# Side-chain swaps in a nanobody against a Synechococcales DUF3143 protein

The surface covered by the starting nanobody was mainly a set of strands and adjoining loops carrying aromatic, aliphatic and charged side chains. It belonged to a DUF3143 domain-containing protein from Synechococcales, of which the sequence shown may be one domain. All structures and binding effects described here were predicted by computation, and none was measured.

Target sequence: MTFSGSLEELSALVQQLGLPCHWEHKGAFELCVFDDGVSNLKLNWWPETGALRLVGDPEQRVDVERRLAELLAG

Starting nanobody: EVKLVESGGGLVQPGGSLRLSCAASGSISGFILVGWYRQTPGKQRDLVADIYGDSDPFYGDSVKGRFTISRDNTKNTVYLQMNSLKPEDTAVYYCYGLDDGAGEYWGQGTQVTVSS

In silico complex, binder last:
């Protein structure tokens, strides 16, 4: 999965998921930590390449990945 | 190119223990995530445990208190100590890594069977 754009644009798309999260700068990539109280979901984004990697429990991750892919396509 | 190879799986009785190893063919010191997943036939893959960066390990609810994940960057190896094993722990266990450049790595899996 990839995203080409700004952190501000990506953050707006992620907010449409309706999950509380916060962003941290990690040098080469940006990290969104989802603070939903039950999952271990983290979204990692490399601005230079556009790479997106969602990690965490597959039960929650699969649905979030699907919804995010739909938003990225629109 | 890093390759991950699991070992240590096998057949064990309920209440028993196993230690899984995931040997990497290269350095894992730069990996932002290492973890263990498991899958049973007809079900989706479950997160067993992971370590993100320098954070404390995370464990799935069904294994918390029984399993311990660790990583040894000097040996480029990830471990899963599995204690008090139950029949519901029967699965193929996969090692997973995410490097600092968005590279994802999966092992081929090792079978764990817990049965009397």
């Amino acid at each position: 999965m990839t995203f080409s754009g700004s952190l501000e644009e990506l953050s707006a798309l992620v907010q449409q998921l309706g999950l509380p999260c916060h962003w941290e700068h990690k040098g080469a990539f940006e990290l969104c930590v989802f603070d939903d109280g039950v999952s271990n979901l983290k979204l990692n984004w490399w601005p230079e390449t556009g790479a997106l990697r969602l990690v965490g429990d597959p039960e929650q991750r699969v649905d979030v990945e699907r919804r995010l892919a739909e938003l990225l396509a629109g | 190119e890093v390759k991950l190879v699991e070992s240590g799986g096998g057949l064990v009785q309920p209440g028993g223990s196993l230690r899984l190893s995931c040997a990497a063919s290269g350095s894992i010191s730069g990996f932002i995530l290492v973890g263990w997943y498991r899958q049973t036939p007809g079900k989706q893959r479950d997160l067993v445990a992971d370590i993100y960066g320098d954070s404390d390990p995370f464990y799935g609810d069904s294994v918390k208190g029984r399993f311990t994940i660790s990583r040894d960057n000097t040996k480029n190896t990830v471990y899963l100590q599995m204690n008090s094993l139950k029949p519901e722990d029967t699965a193929v266990y996969y090692c997973y890594g995410l490097d600092d450049g968005a590279g994802e790595y999966w092992g081929q899996g090792t079978q764990v069977t817990v049965s009397s």

Residues were numbered sequentially along each chain, without an antibody numbering scheme. Target residues are labelled as such, and all others belong to the binder. Each variant was built from, and compared with, the parent sequence, meaning the best design up to that point.

## L33->I/F58->Y

The predicted effect of L33->I/F58->Y was negative. Residue 33 in CDR1 still touched target V55, residue 58 in CDR2 still touched target N40, and framework Q44 gained contact with target P58. These contacts did not explain the decline, and the starting design remained the parent sequence.

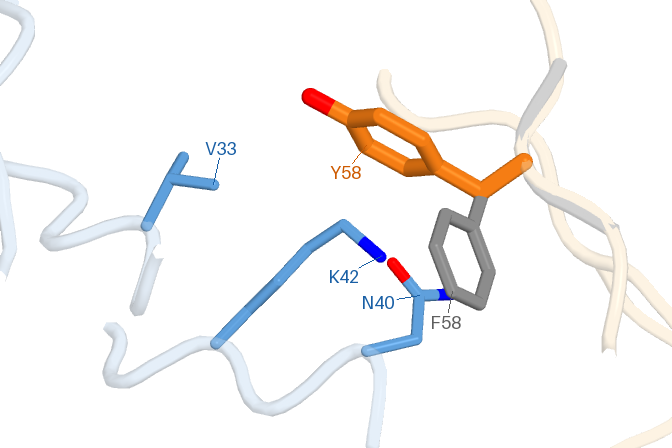
F58->Y with target V33, N40 and K42, the old binder overlaid on the new pose; in the close-ups, old side chains are gray, new ones orange and target residues blue. These views use one predicted model apiece and draw its polar contacts as dashes; the text goes by what most predictions agree on, which may be fewer bonds.

## D100->K

D100->K, in CDR3, had a strongly negative predicted effect. The aspartate had formed a backbone hydrogen bond to target W46, whereas the lysine variant could not be placed reliably. Lysine offers the same backbone groups, so its length or positive charge was the likelier problem, particularly on a surface bearing target R53.

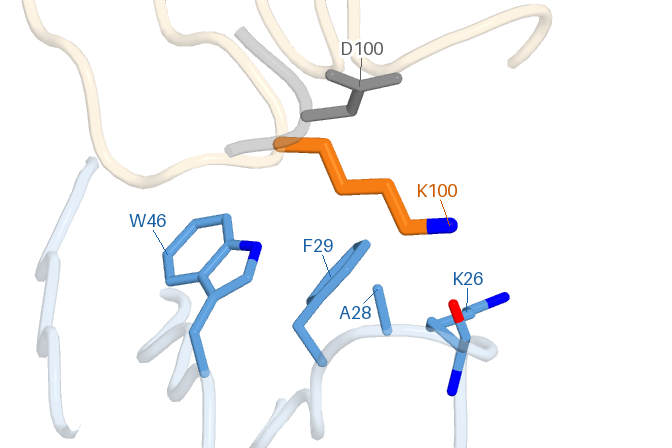
D100->K overlaid on the parent's pose, with target K26, F29 and W46.

## G101->L/E104->M

For G101->L/E104->M, both in CDR3, the predicted effect was strongly negative. G101 had only grazed target W46, while E104 had lain against target R53 and formed a salt bridge with it. No dependable binding arrangement emerged. Losing the charge pair was a plausible cause, although leucine could also have restricted the loop.

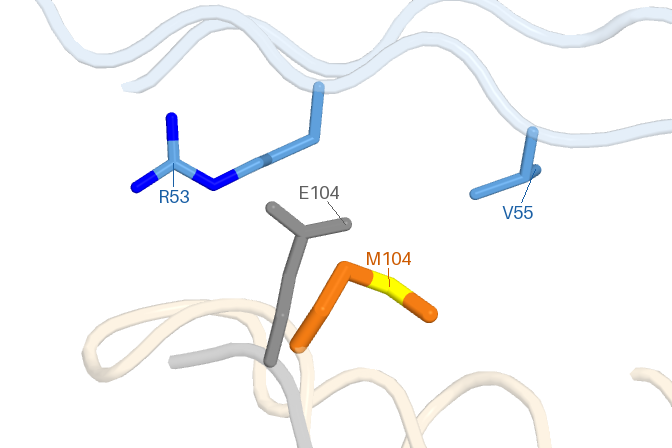
E104->M overlaid on the parent's pose, with target R53 and V55.

## Y96->R

The CDR3 swap Y96->R gave a negative predicted effect. The tyrosine had made marginal contact with target V55, and the arginine brought a positive charge close to target R61, suggesting repulsion. I32 gained contact with target N44, but L98 lost its contact with target W46.

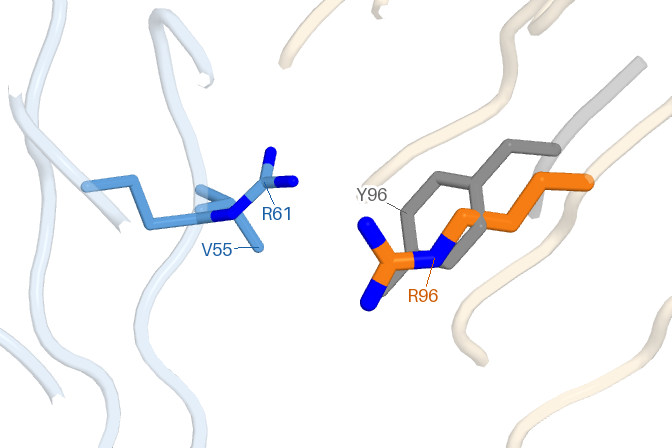
Y96->R with target V55 and R61.

## S55->G

With S55->G in CDR2, the predicted effect was positive. Neither residue contacted the target consistently. In the framework, Y37 came to rest against target G56 and L47 gained a backbone hydrogen bond to target D57, although D46 also approached that like charge. The D50 hydrogen bond to target N40 disappeared, as did side-chain packing between A102 and target R53.

Glycine allows backbone angles that serine disfavors, so it may have helped the binder settle differently. This variant became the parent sequence.

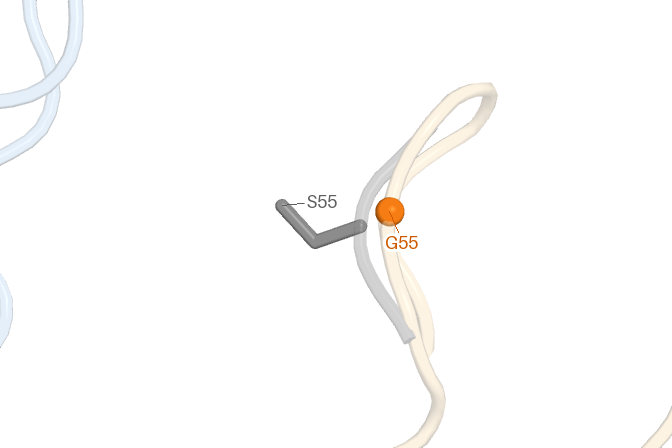
S55->G, the old binder overlaid on the new pose, with no target residue near enough to be drawn.

## L98->E/E104->K

L98->E/E104->K produced a strongly negative predicted effect. In the parent sequence, L98 in CDR3 had rested against target W46 and R53, and E104 had formed salt bridges with target R53 and R61. The variant's position on the target was uncertain. Either a charge in a nonpolar contact or a lysine facing arginines could have been responsible.

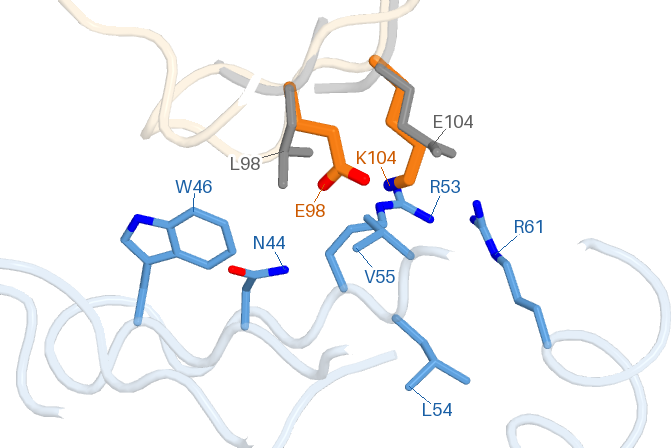
L98->E/E104->K overlaid on the parent's pose, with target W46, R53, V55 and R61.

## G30->D/D100->P

The predicted effect of G30->D/D100->P was essentially neutral. Residue 30 in CDR1 had no lasting target contact in either form. P100 lay against target W46, and the backbone hydrogen bond at this position switched from that residue to target R53.

L47 gained contact with target N40, and D56 paired with target K26 while nearing the like charge of target E24. However, Y96 lost target V55, and A102 lost both its contact with target W46 and its bond to target R53. Gains and losses may have cancelled, and the parent sequence was retained.

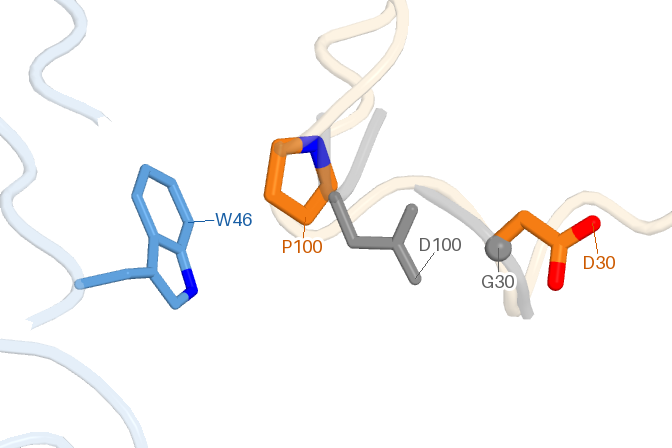
G30->D/D100->P with target W46, the old binder overlaid on the new pose.

## L98->M/A102->S

A strongly negative predicted effect followed the CDR3 swaps L98->M/A102->S. Methionine kept the leucine's contact with target R53 but exchanged target W46 for target V55, which Y96 no longer touched. Serine still hydrogen-bonded to target R53 but lacked the alanine's contact with target W46. Both positions thus withdrew from the tryptophan, suggesting that covering its ring mattered.

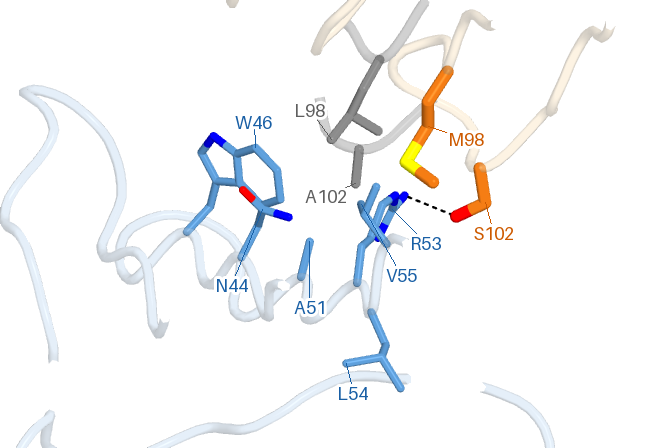
L98->M/A102->S with target W46, A51, R53 and V55.

## E104->W

E104->W on its own had a strongly negative predicted effect. It removed the glutamate that had paired with target R53 and R61, and the complex could no longer be modelled with confidence. Together with the methionine and lysine variants, this suggested that the arginines favored an acidic partner, for which aromatic bulk was no substitute.

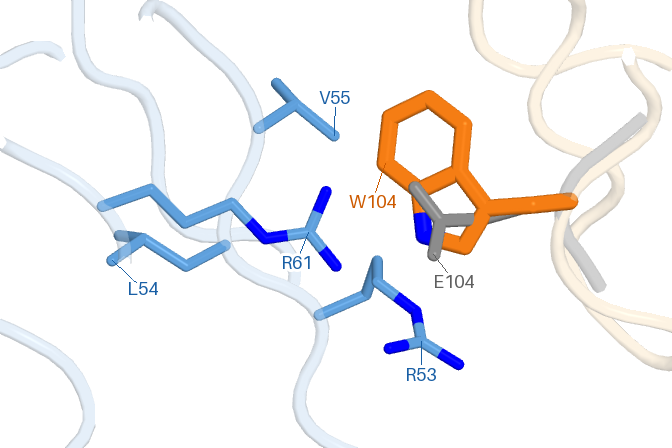
E104->W overlaid on the parent's pose, with target R53, V55 and R61.

## D50->Y/D100->Q

For D50->Y/D100->Q, the predicted effect was strongly negative. Tyrosine at CDR2 position 50 replaced a salt bridge to target K42 with contact to target V55, while Q100 kept the backbone bond to target W46. L47 now leaned on target G56 and D57 but lost its backbone bond to the latter. Y37 left target G56, and D46 moved away from target D57. The lost salt bridge was a likely contributor, though neither swap was tested alone.

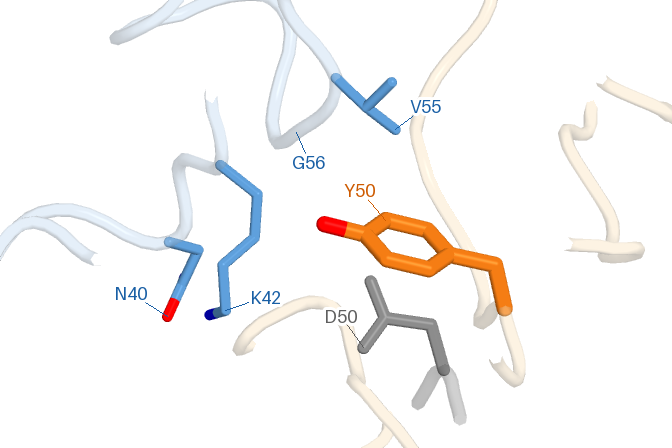
D50->Y with target N40, K42, V55 and G56.

## F58->L/L98->I

The predicted effect was strongly negative for F58->L/L98->I. L58 preserved contact with target N40, and L47 gained contacts with target N40 and D57. I98 touched target W46 but no longer target R53, and E104 lost its salt bridge to target R61. Isoleucine branches closer to the backbone than leucine and may have fitted poorly, but losing the ring at 58 could also have contributed.

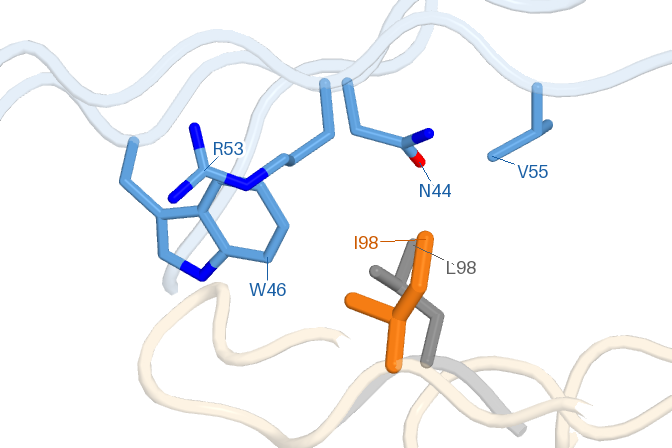
L98->I with target N44, W46, R53 and V55.

## Y52->I/Y96->D

Y52->I/Y96->D gave a strongly negative predicted effect. Y52 in CDR2 had nestled among target F29, L31, K42 and N44, hydrogen-bonding to the last, and Y96 had covered target V55. The variant yielded no trustworthy binding geometry. Isoleucine lacks the ring and hydroxyl, and aspartate is a poor partner for valine, so either swap could have been damaging.

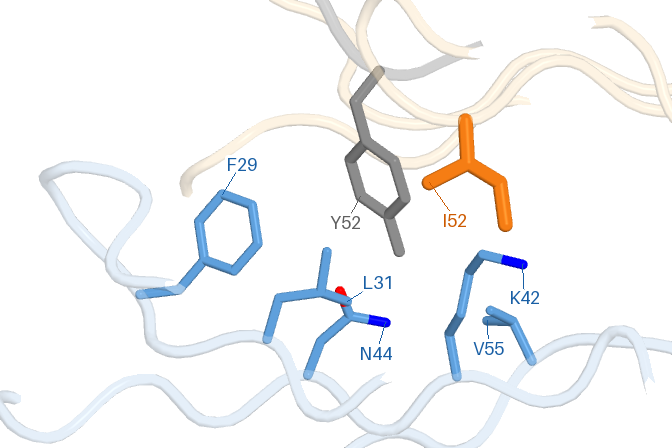
Y52->I overlaid on the parent's pose, with target F29, L31, K42 and N44.

## G30->N/A102->P

G30->N/A102->P had a positive predicted effect. Residue 30 still made no persistent contact. P102 kept the backbone hydrogen bond to target R53 but not the alanine's contact with target W46. I32 reached target N44, and framework Y37 and R45 met target P58. F58 left target N40, D100 lost its backbone bond to target W46, and E104 no longer lay against target R53.

Proline may have stiffened CDR3 in a useful shape, but its contribution was not isolated. Both swaps entered the parent sequence.

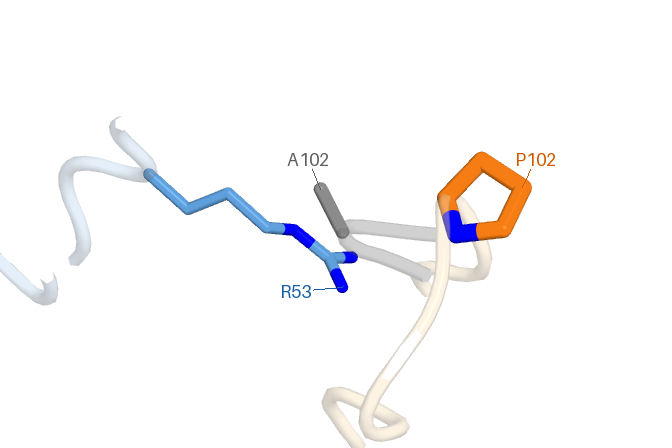
A102->P with target R53, the old binder overlaid on the new pose.

## F58->D

The predicted effect of F58->D was negative. In the current parent sequence, the phenylalanine had covered target L31, V33 and K42, and aspartate replaced these contacts with a salt bridge to target K42. The charge pair apparently did not make up for the lost nonpolar contact.

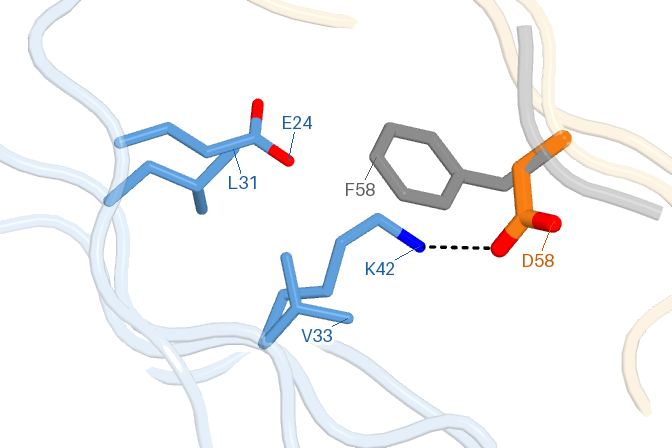
F58->D with target E24, L31, V33 and K42.

## V34->M/P57->A

For V34->M in CDR1 with P57->A in CDR2, the predicted effect was positive. Neither position touched the target consistently, before or after. P102 gained contacts with target W46 and A51, while I32 and Y52 lost packing against target N44 and Y37 left target P58. The benefit was presumably indirect, through internal packing or loop shape, and could not be assigned to one swap. Both were carried forward.

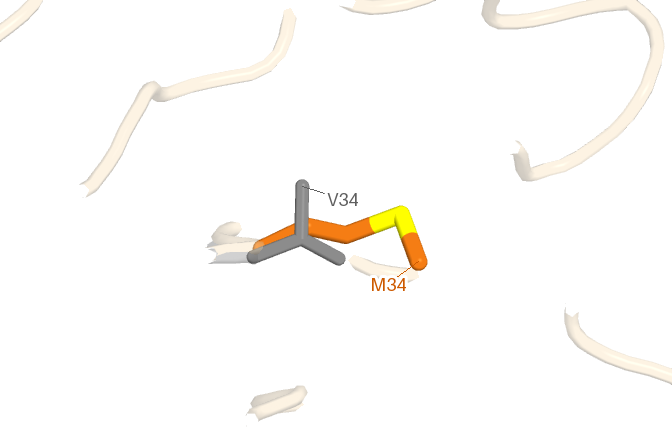
V34->M, with no target residue near enough to be drawn.

## L33->R

L33->R resulted in a strongly negative predicted effect. Leucine had sat against target V55, and with arginine the binder's placement became unreliable. A long, charged side chain probably suited this nonpolar spot poorly, especially with target K42 nearby.

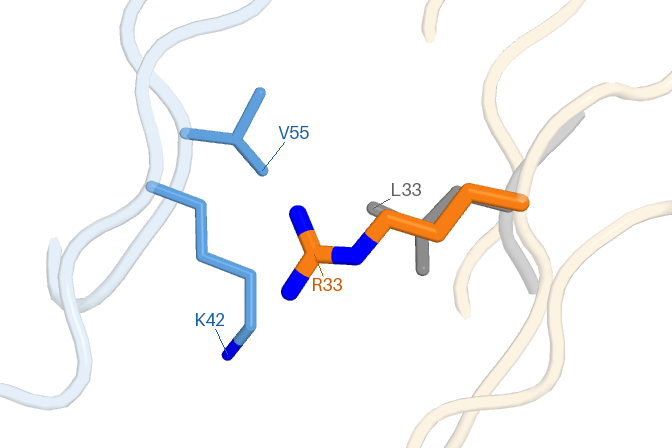
L33->R with target K42 and V55.

## L33->F/F58->I

With L33->F/F58->I, the predicted effect was strongly negative. L33 had contacted target V55 and F58 had contacted target V33 and K42, but no credible complex was obtained for the variant. Both positions stayed hydrophobic, which suggested that shape mattered too, although the two swaps could not be separated.

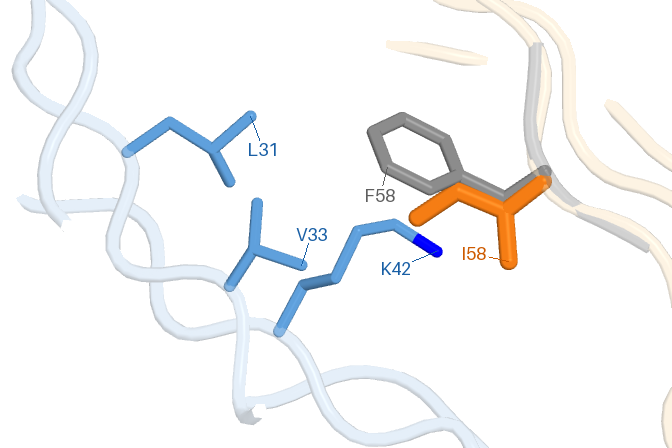
F58->I overlaid on the parent's pose, with target L31, V33 and K42.

## The final design and the target's preferences

The best design combined G30->N/V34->M/S55->G/P57->A/A102->P. Its predicted effect relative to the start was strongly positive, and its interface was modelled with confidence.

Final nanobody: EVKLVESGGGLVQPGGSLRLSCAASGSISNFILMGWYRQTPGKQRDLVADIYGDGDAFYGDSVKGRFTISRDNTKNTVYLQMNSLKPEDTAVYYCYGLDDGPGEYWGQGTQVTVSS

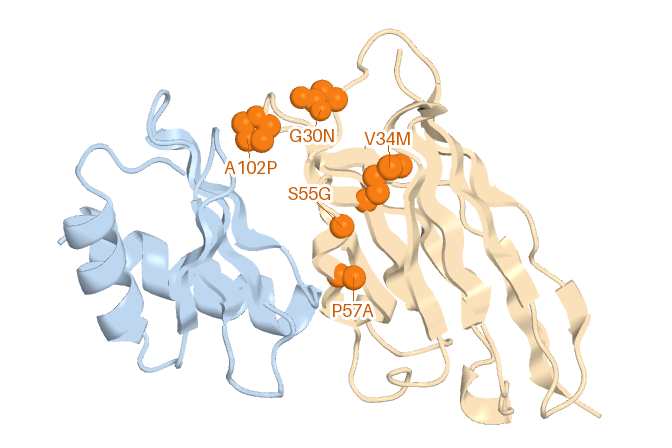
The final complex, with the target in pale blue, the binder in pale orange and side chains that differ from the start as orange spheres.

The predictions favored close-fitting nonpolar side chains over the target's strands. I32 met target F29 and W46, L33 and Y96 met target V55, and P102 met target W46, A51 and R53. Aromatic rings suited positions 52 and 58, with Y52 covering target F29, L31 and K42 and bonding to target N44, and F58 covering target V33 and K42. Every variant that replaced L98 fared much worse, though each carried a second swap.

Acidic side chains complemented the target's basic residues: E104 paired with target R61, D50 with target K42, and D54 and D56 with target K26. Of these, only E104 was tested alone. Framework Y37, R45 and L47 extended the interface over target G56, D57 and P58.

The predictions argued against positive charge at 33, 96 and 100, against removing the acid at 104, and against trading the ring at 58 for a salt bridge. They favored keeping the established contact side chains and adjusting the loops around them, since all the retained swaps except A102->P lay at positions without sustained target contact.